Side-chain changes in a minibinder against a Phenylobacterium response regulator

The target is a response regulator from Phenylobacterium sp., possibly a single domain of it.

Target sequence: MPASATPSSAAPAPASPTVVLVDDDVALLQALRFALEIDGFRVVTCETGEQLVEIPLPAEACLVIDFRLSGLDGLAALDDLRRRGVTLPAILITSYASPALHARARCAQAVVLEKPLLGDVLTTCIREVLAPG

Starting binder: GEEIEEEREEALRRLRRILELAEEVLEEIRENGGDDDELFEFIRFMKFLVRRLLRKIDDGDEDFFRRNADKIEPFVDFLSRYLRRILRELRRRR

Structure prediction before any mutation:
């Protein structure tokens, strides 16, 4: 039998990419979690902006944040993370993206995705923001 | 073996029923004036997921269902309960 445990000197295989989902709509959160897990992502879920700003974040991940959250809104939560030096790529999901919202998202370094999340648009966006270069 | 294949067939049957339920919900939203834009779009998203899941299971990738059976069952249970609840609520509003 080949030895299964040798110290590796080669570049490690890419780990399964992680997505941190933030949405207070539990039904949507469950559906998105399932969709992403089926597509090979590891998924961490938060139901509030307060949870997002308090959990230990993975070193490499994509943040997927619904704008409308009870309490701390999604951009306010992301702003707080950015002030703390978090540079993870972020996608903001919203039903309406006014010019003011686009400006806020740009300042927070978030890509805006408007609902509806048709087809594989979310998965495609996640892979794009996680892609090297 | 035979047990995983029976689970697969049952999952396929339940997912097809879920598509029927989703269509019923969409029709009820339209009959109520179509004012539940967020709900309507969510049901469309659920239909997309279910159709995609059906294709992945049905394409003969035996390993896909086996690898994901423990996630598929709770998801199917969730969707079934959710859609039936929504359908009842929409019909009460009429």
């Amino acid at each position: 039998m080949p030895a299964s445990a040798t110290p590796s000197s080669a570049a490690p295989a890419p780990a399964s990419p992680t997505v941190v989902l933030v949405d207070d709509d539990v039904a949507l959160l469950q559906a998105l979690r399932f969709a992403l897990e089926i597509d090979g992502f590891r998924v961490v879920t938060c139901e509030t902006g307060e949870q997002l700003v308090e959990i230990p974040l993975p070193a490499e991940a994509c943040l997927v944040i619904d704008f409308r959250l009870s309490g701390l809104d999604g951009l306010a939560a992301l702003d707080d993370l950015r002030r703390r030096g978090v540079t993870l790529p972020a996608i903001l999901i919203t039903s309406y993206a006014s010019p003011a919202l686009h400006a806020r998202a740009r300042c927070a370094q978030a890509v805006v995705l408007e609902k509806p999340l048709l087809g594989d648009v979310l998965t495609t966006c996640i892979r794009e923001v996680l892609a090297p270069g | 073996g035979e047990e995983i294949e029976e689970e697969r067939e049952e999952a396929l049957r339940r997912l097809r029923r879920i598509l029927e339920l989703a269509e019923e919900v969409l029709e009820e939203i339209r009959e109520n004036g179509g004012d539940d834009d967020e709900l309507f779009e969510f049901i469309r998203f659920m239909k997309f997921l279910v159709r995609r899941l059906l294709r992945k299971i049905d394409d003969g990738d035996e390993d896909f269902f086996r690898r994901n059976a423990d996630k598929i069952e709770p998801f199917v249970d969730f969707l079934s309960r959710y859609l039936r609840r929504i359908l009842r609520e929409l019909r009460r509003r009429r």

All structures and binding outcomes described here came from a structure prediction model, and none was measured.

The first mutant, I72M, was less likely to bind than the starting design, by the model. I72, in the binder's third helix, had rested against target F34, whereas methionine only grazed the ring. The stiffer, branched isoleucine probably supported it better, and the change was dropped.

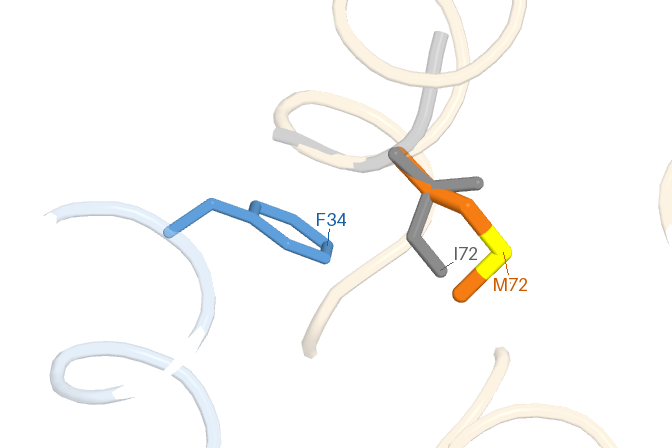
I72M beside target F34, with the old side chain in gray, the new one in orange and target residues in blue. In every panel, a dashed line is a polar contact in that particular model; the text follows the consensus of the predictions, so the two can differ.

E41V/F48H, both in the binder's second helix, left the modelled interface about the same. Valine met target P116 as glutamate had, while histidine shifted the contact at 48 from target G119 to L118. This loop seemed to accept either ring, and neither change was kept.

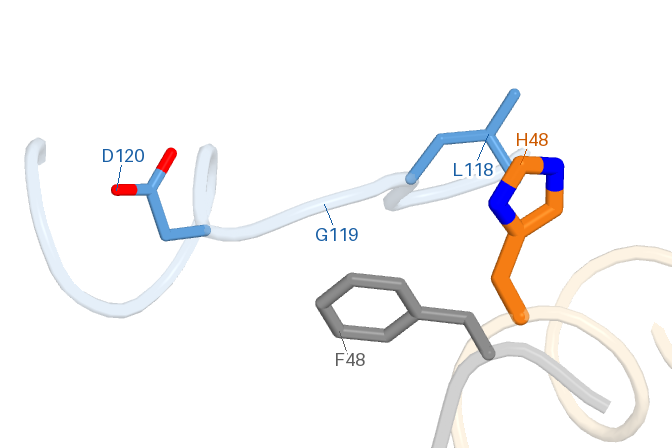
F48H with target L118, G119 and D120.

With R44I/I72K, the modelled interface deteriorated. Position 44 traded a faint contact with target L118 for packing against P116. Binder E38 gained a salt bridge to target R68, and binder E41 a hydrogen bond to target S95 and contact with K115. However, K72 only skimmed target F34, and binder L49 lost target A31. The polar gains may not have repaid the lost hydrophobic packing.

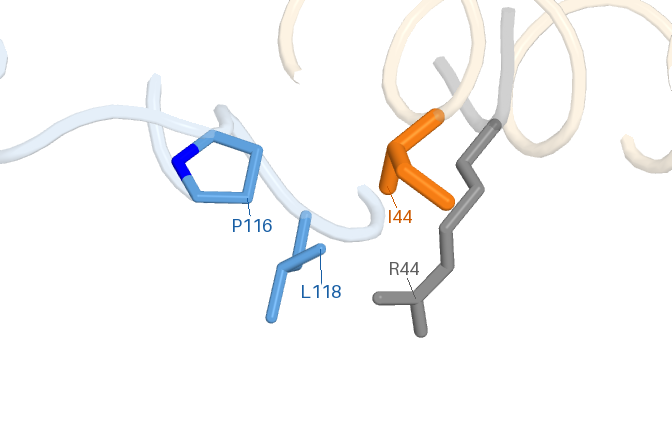
R44I with target P116 and L118.

E38D/F75V was far less likely to bind, by the model, which could no longer place the binder with confidence. Binder E38 had merely brushed target S95, whereas F75, in the third helix, had covered target A31 and F34. Removing that ring was the likelier cause, though it was not tested alone.

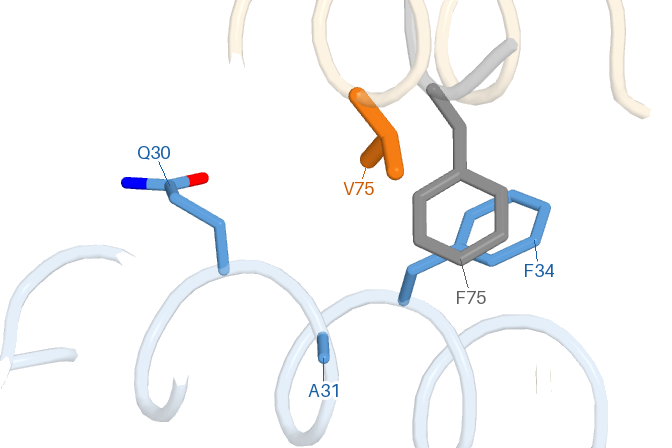
F75V with target Q30, A31 and F34.

L53T improved the modelled interface and became the working design. In the second helix, leucine had pressed against target F34, while the smaller, more polar threonine only lightly touched F34 and I38. Relief of crowding is possible, but the contacts did not explain the gain.

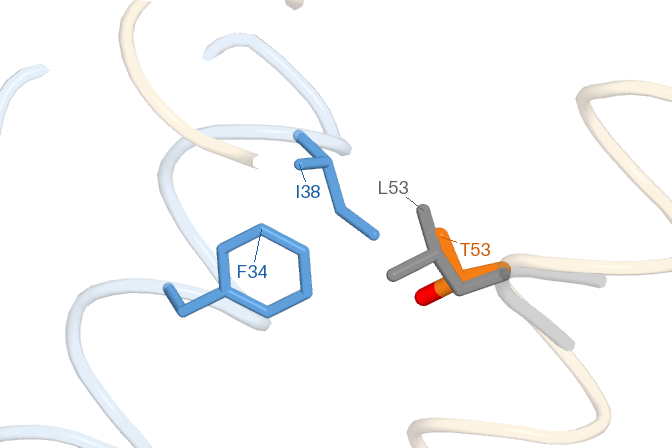
L53T with target F34 and I38.

K71R made no real difference to the modelled interface. Arginine in this third-helix position kept lysine's contacts with target F34 and E37 and added a salt bridge to E37. An exposed ion pair often barely repays the cost of shedding water, which may have applied here. Lysine stayed.

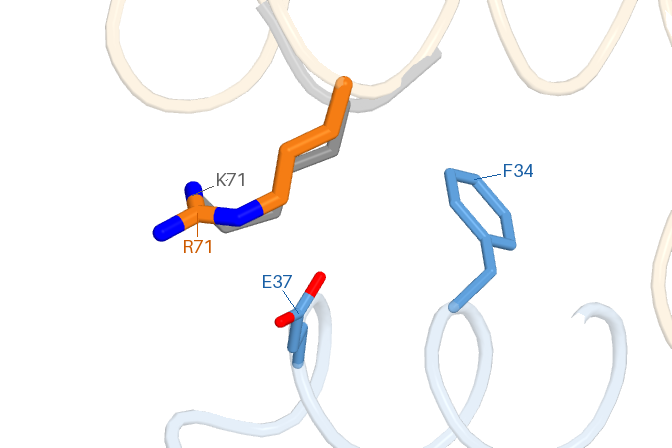
K71R with target F34 and E37.

The modelled interface deteriorated sharply with F45M/I72M. F45, in the second helix, had sat on target A31 and L32; methionine lay against L28, L32 and L117 but left A31. M72 did maintain contact with target F34 this time. Losing the flat, rigid ring probably hurt, but I72M had already been costly alone, so both changes may have contributed.

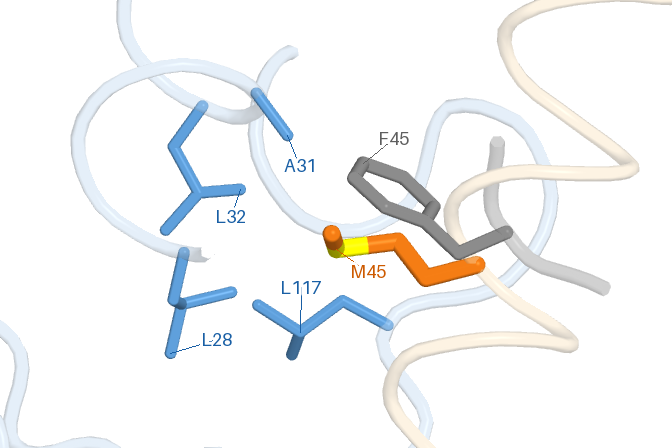
F45M with target L28, A31, L32 and L117.

F45L/K71N was less likely to bind, by the model. Leucine made only glancing contacts with target L28, L32 and L117, and the short asparagine reached target F34 but not E37. Target A31 also lost binder F42 and gained binder M46. Like methionine, leucine seemed a poor substitute for the ring at 45, although K71N may have shared the blame.

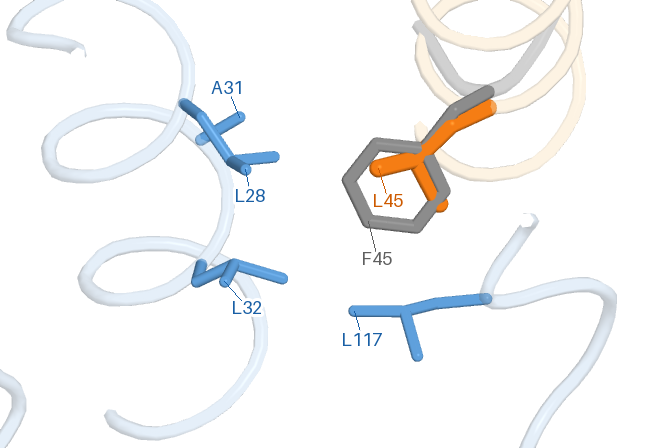
F45L with target L28, A31, L32 and L117.

F42L/R91I was more likely to bind, by the model, and both changes entered the working design. F42, in the second helix, had spanned target A27, L28 and A31. Leucine settled against L28, and binder M46 picked up A27. Position 91, in the third helix, had no lasting target contact either way. A smaller residue at 42 may have let the helices sit together better, but an indirect effect of R91I could not be excluded.

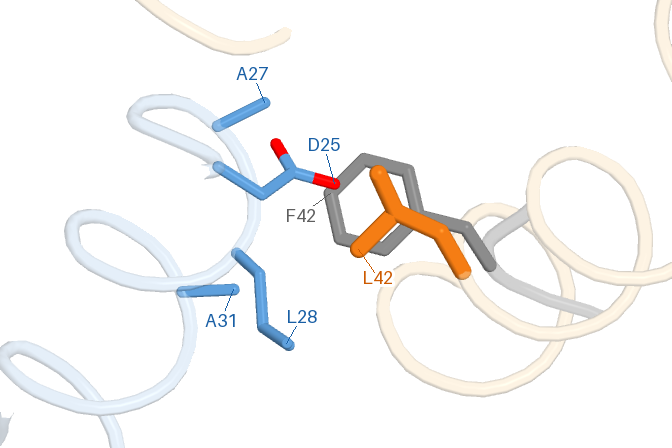
F42L with target D25, A27, L28 and A31.

E41D/K71R left the modelled interface essentially unchanged and was not retained. The shorter aspartate still reached target P116, and arginine again paired with target E37 to no evident benefit.

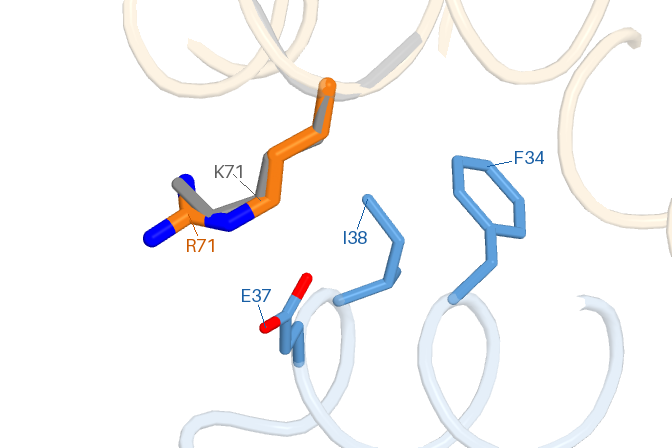
K71R with target F34, E37 and I38.

With T53F/K56N, the modelled interface deteriorated. Phenylalanine lay against target F34 and I38, and asparagine gave up lysine's faint contact with target D39. Binder M46 gained target A31, but binder I72 lost target F34, and binder R52 lost its salt bridge to target D120. The large ring may have displaced useful neighbours, consistent with threonine's advantage over leucine, though T53F was not isolated.

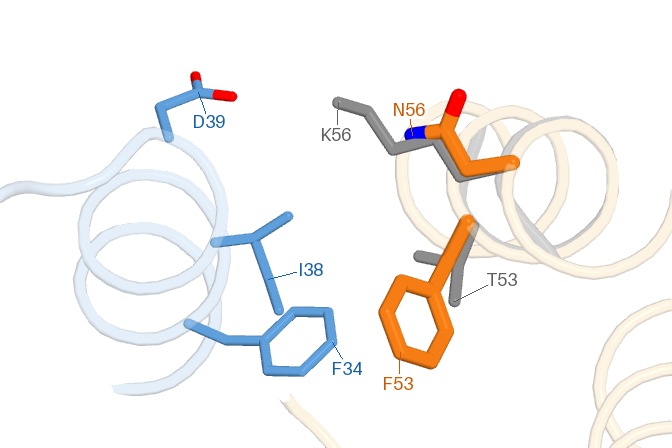
T53F/K56N with target F34, I38 and D39.

E41D/R52K improved the modelled interface, and the pair was carried forward. D41 stayed against target P116. Lysine at 52, in the second helix, preserved arginine's salt bridges to target D39 and D120 and also leaned on I38, while binder F48 gained contact with D120. Since E41D had done little in its earlier pairing, the slimmer lysine was the more plausible source of the gain.

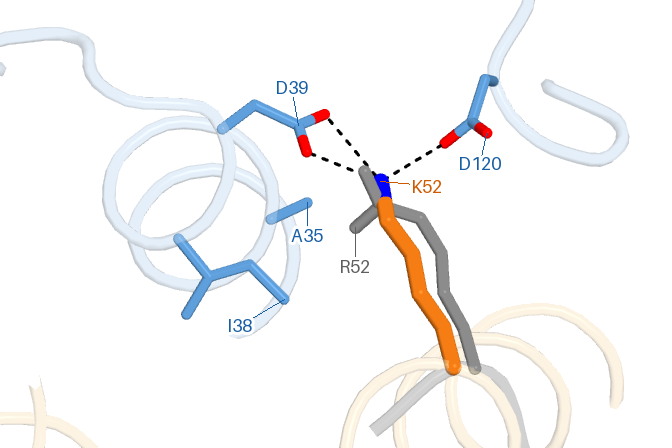
R52K with target A35, I38, D39 and D120.

F64W/Y82F, both in the third helix, was about as likely to bind as the working design, by the model. Position 64 still met target I38, and position 82 still met target A27. Neither a larger ring at 64 nor the hydroxyl at 82 appeared important, and the changes were set aside.

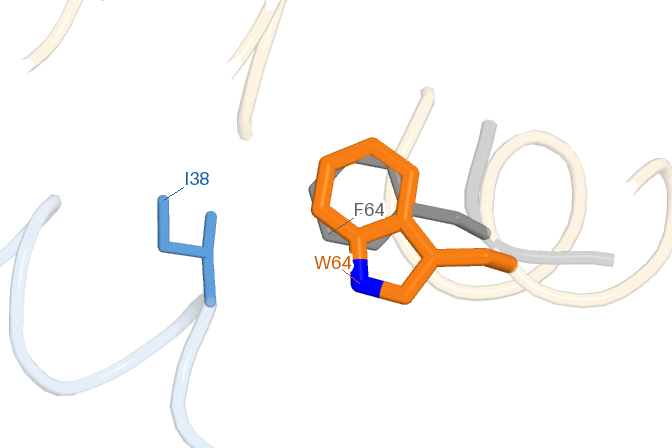
F64W with target I38.

The modelled interface deteriorated with F48L/Y82W. F48 had lain over target G119 and D120, but leucine found no lasting contact, while tryptophan at 82 stayed on target A27. Binder K52 lost target I38, although binder M46 gained target A31 and binder L49 and T53 gained target F34. Glycine leaves backbone exposed for a flat ring to cover, which could explain why histidine was tolerated at 48 and leucine apparently was not. A cost from Y82W remained possible.

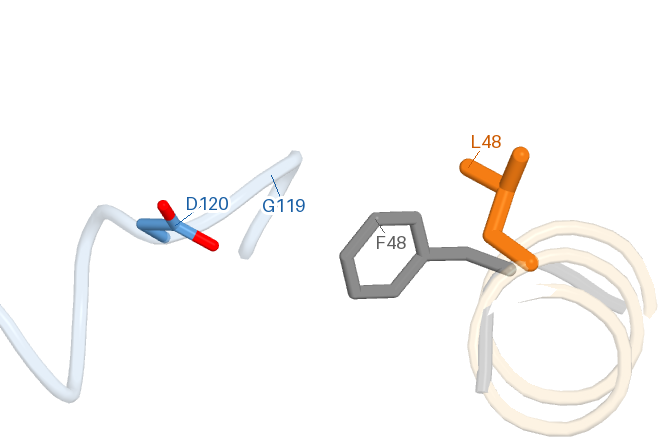
F48L with target G119 and D120.

F78L alone made the binder less likely to bind, by the model. The third-helix phenylalanine had reached across target A27 and Q30, while leucine retained only Q30, and binder F75 lost target A31. The ring probably both covered the small alanine and helped position its neighbour.

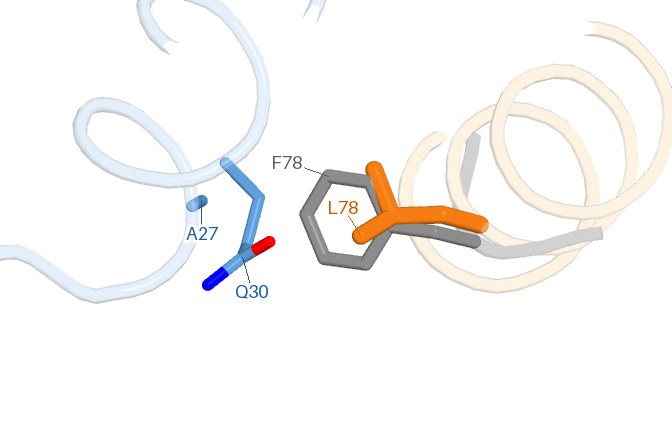
F78L with target A27 and Q30.

K52R/F78L made the modelled interface deteriorate severely. L78 again held only target Q30, and arginine kept the salt bridge to target D39 but lost D120 and I38. The drop exceeded that for F78L alone, supporting a preference for lysine at 52. Arginine had bridged to D120 in earlier designs, so the difference may lie in fit as much as in charge pairing.

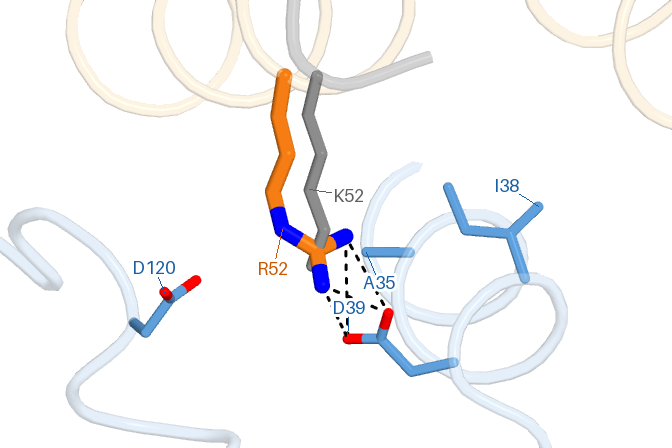
K52R with target A35, I38, D39 and D120.

The modelled interface held steady with K56H. Lysine, late in the second helix, had only brushed target I38 and D39, and histidine made no persistent contact. The position seemed peripheral, and lysine remained.

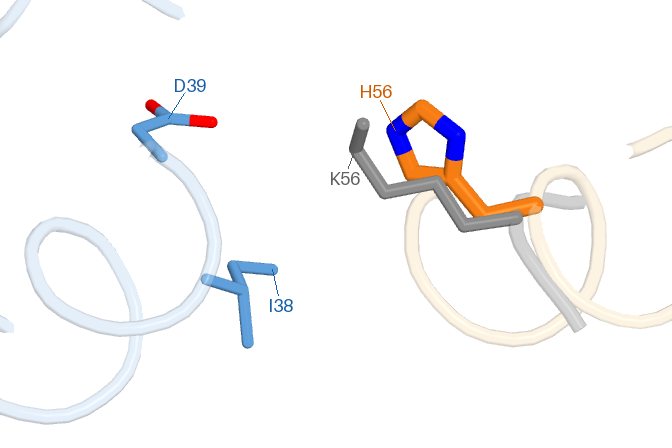
K56H with target I38 and D39.

D41N/F78Y was neither more nor less likely to bind, by the model, and was not adopted. Asparagine kept target P116, suggesting that the charge at 41 was dispensable. Tyrosine, unlike leucine, preserved contact with both target A27 and Q30, as expected if the ring was what mattered.

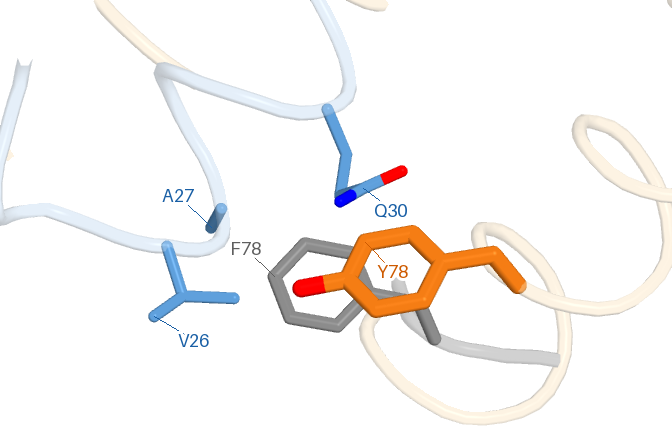
F78Y with target V26, A27 and Q30.

The best design overall carried E41D/F42L/R52K/L53T/R91I. It had a confidently predicted interface and was far more likely to bind than the starting design, by the model.

Final binder: GEEIEEEREEALRRLRRILELAEEVLEEIRENGGDDDELFDLIRFMKFLVRKTLRKIDDGDEDFFRRNADKIEPFVDFLSRYLRRILRELIRRR

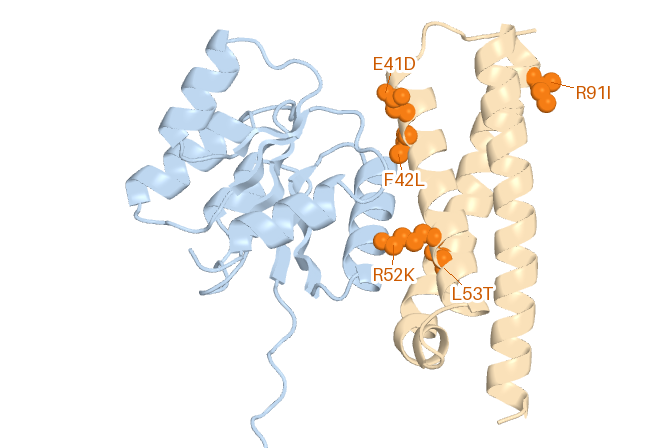
The final complex, with the target in pale blue, the binder in pale orange and side chains that differ from the start as orange spheres.

For this target, the predictions favor a pair of binder helices covering the largely hydrophobic helical face from target A27 to I38 and reaching the loop from P116 to D120. Rings suit the places where small target residues leave room: binder F45 over target A31 and L32, F75 over A31 and F34, phenylalanine or tyrosine at 78 over A27 and Q30, and phenylalanine or histidine at 48 against the loop. Binder L49 on target A31 and A35, I72 on F34, and aromatics at 64 and 82 on I38 and A27 complete the patch.

They also favor lysine at binder 52, between target D39 and D120, a small residue such as threonine at 53, and probably leucine at 42, which came only together with R91I. Binder positions 41 and 56 appear permissive, and lysine or arginine serves at 71. The changes to avoid, though several were seen only in pairs, are aliphatic replacements for the rings at 45, 48, 75 and 78, long flexible side chains at 72, and bulk at 53. Added salt bridges at the rim offered no predicted advantage over keeping the central packing intact.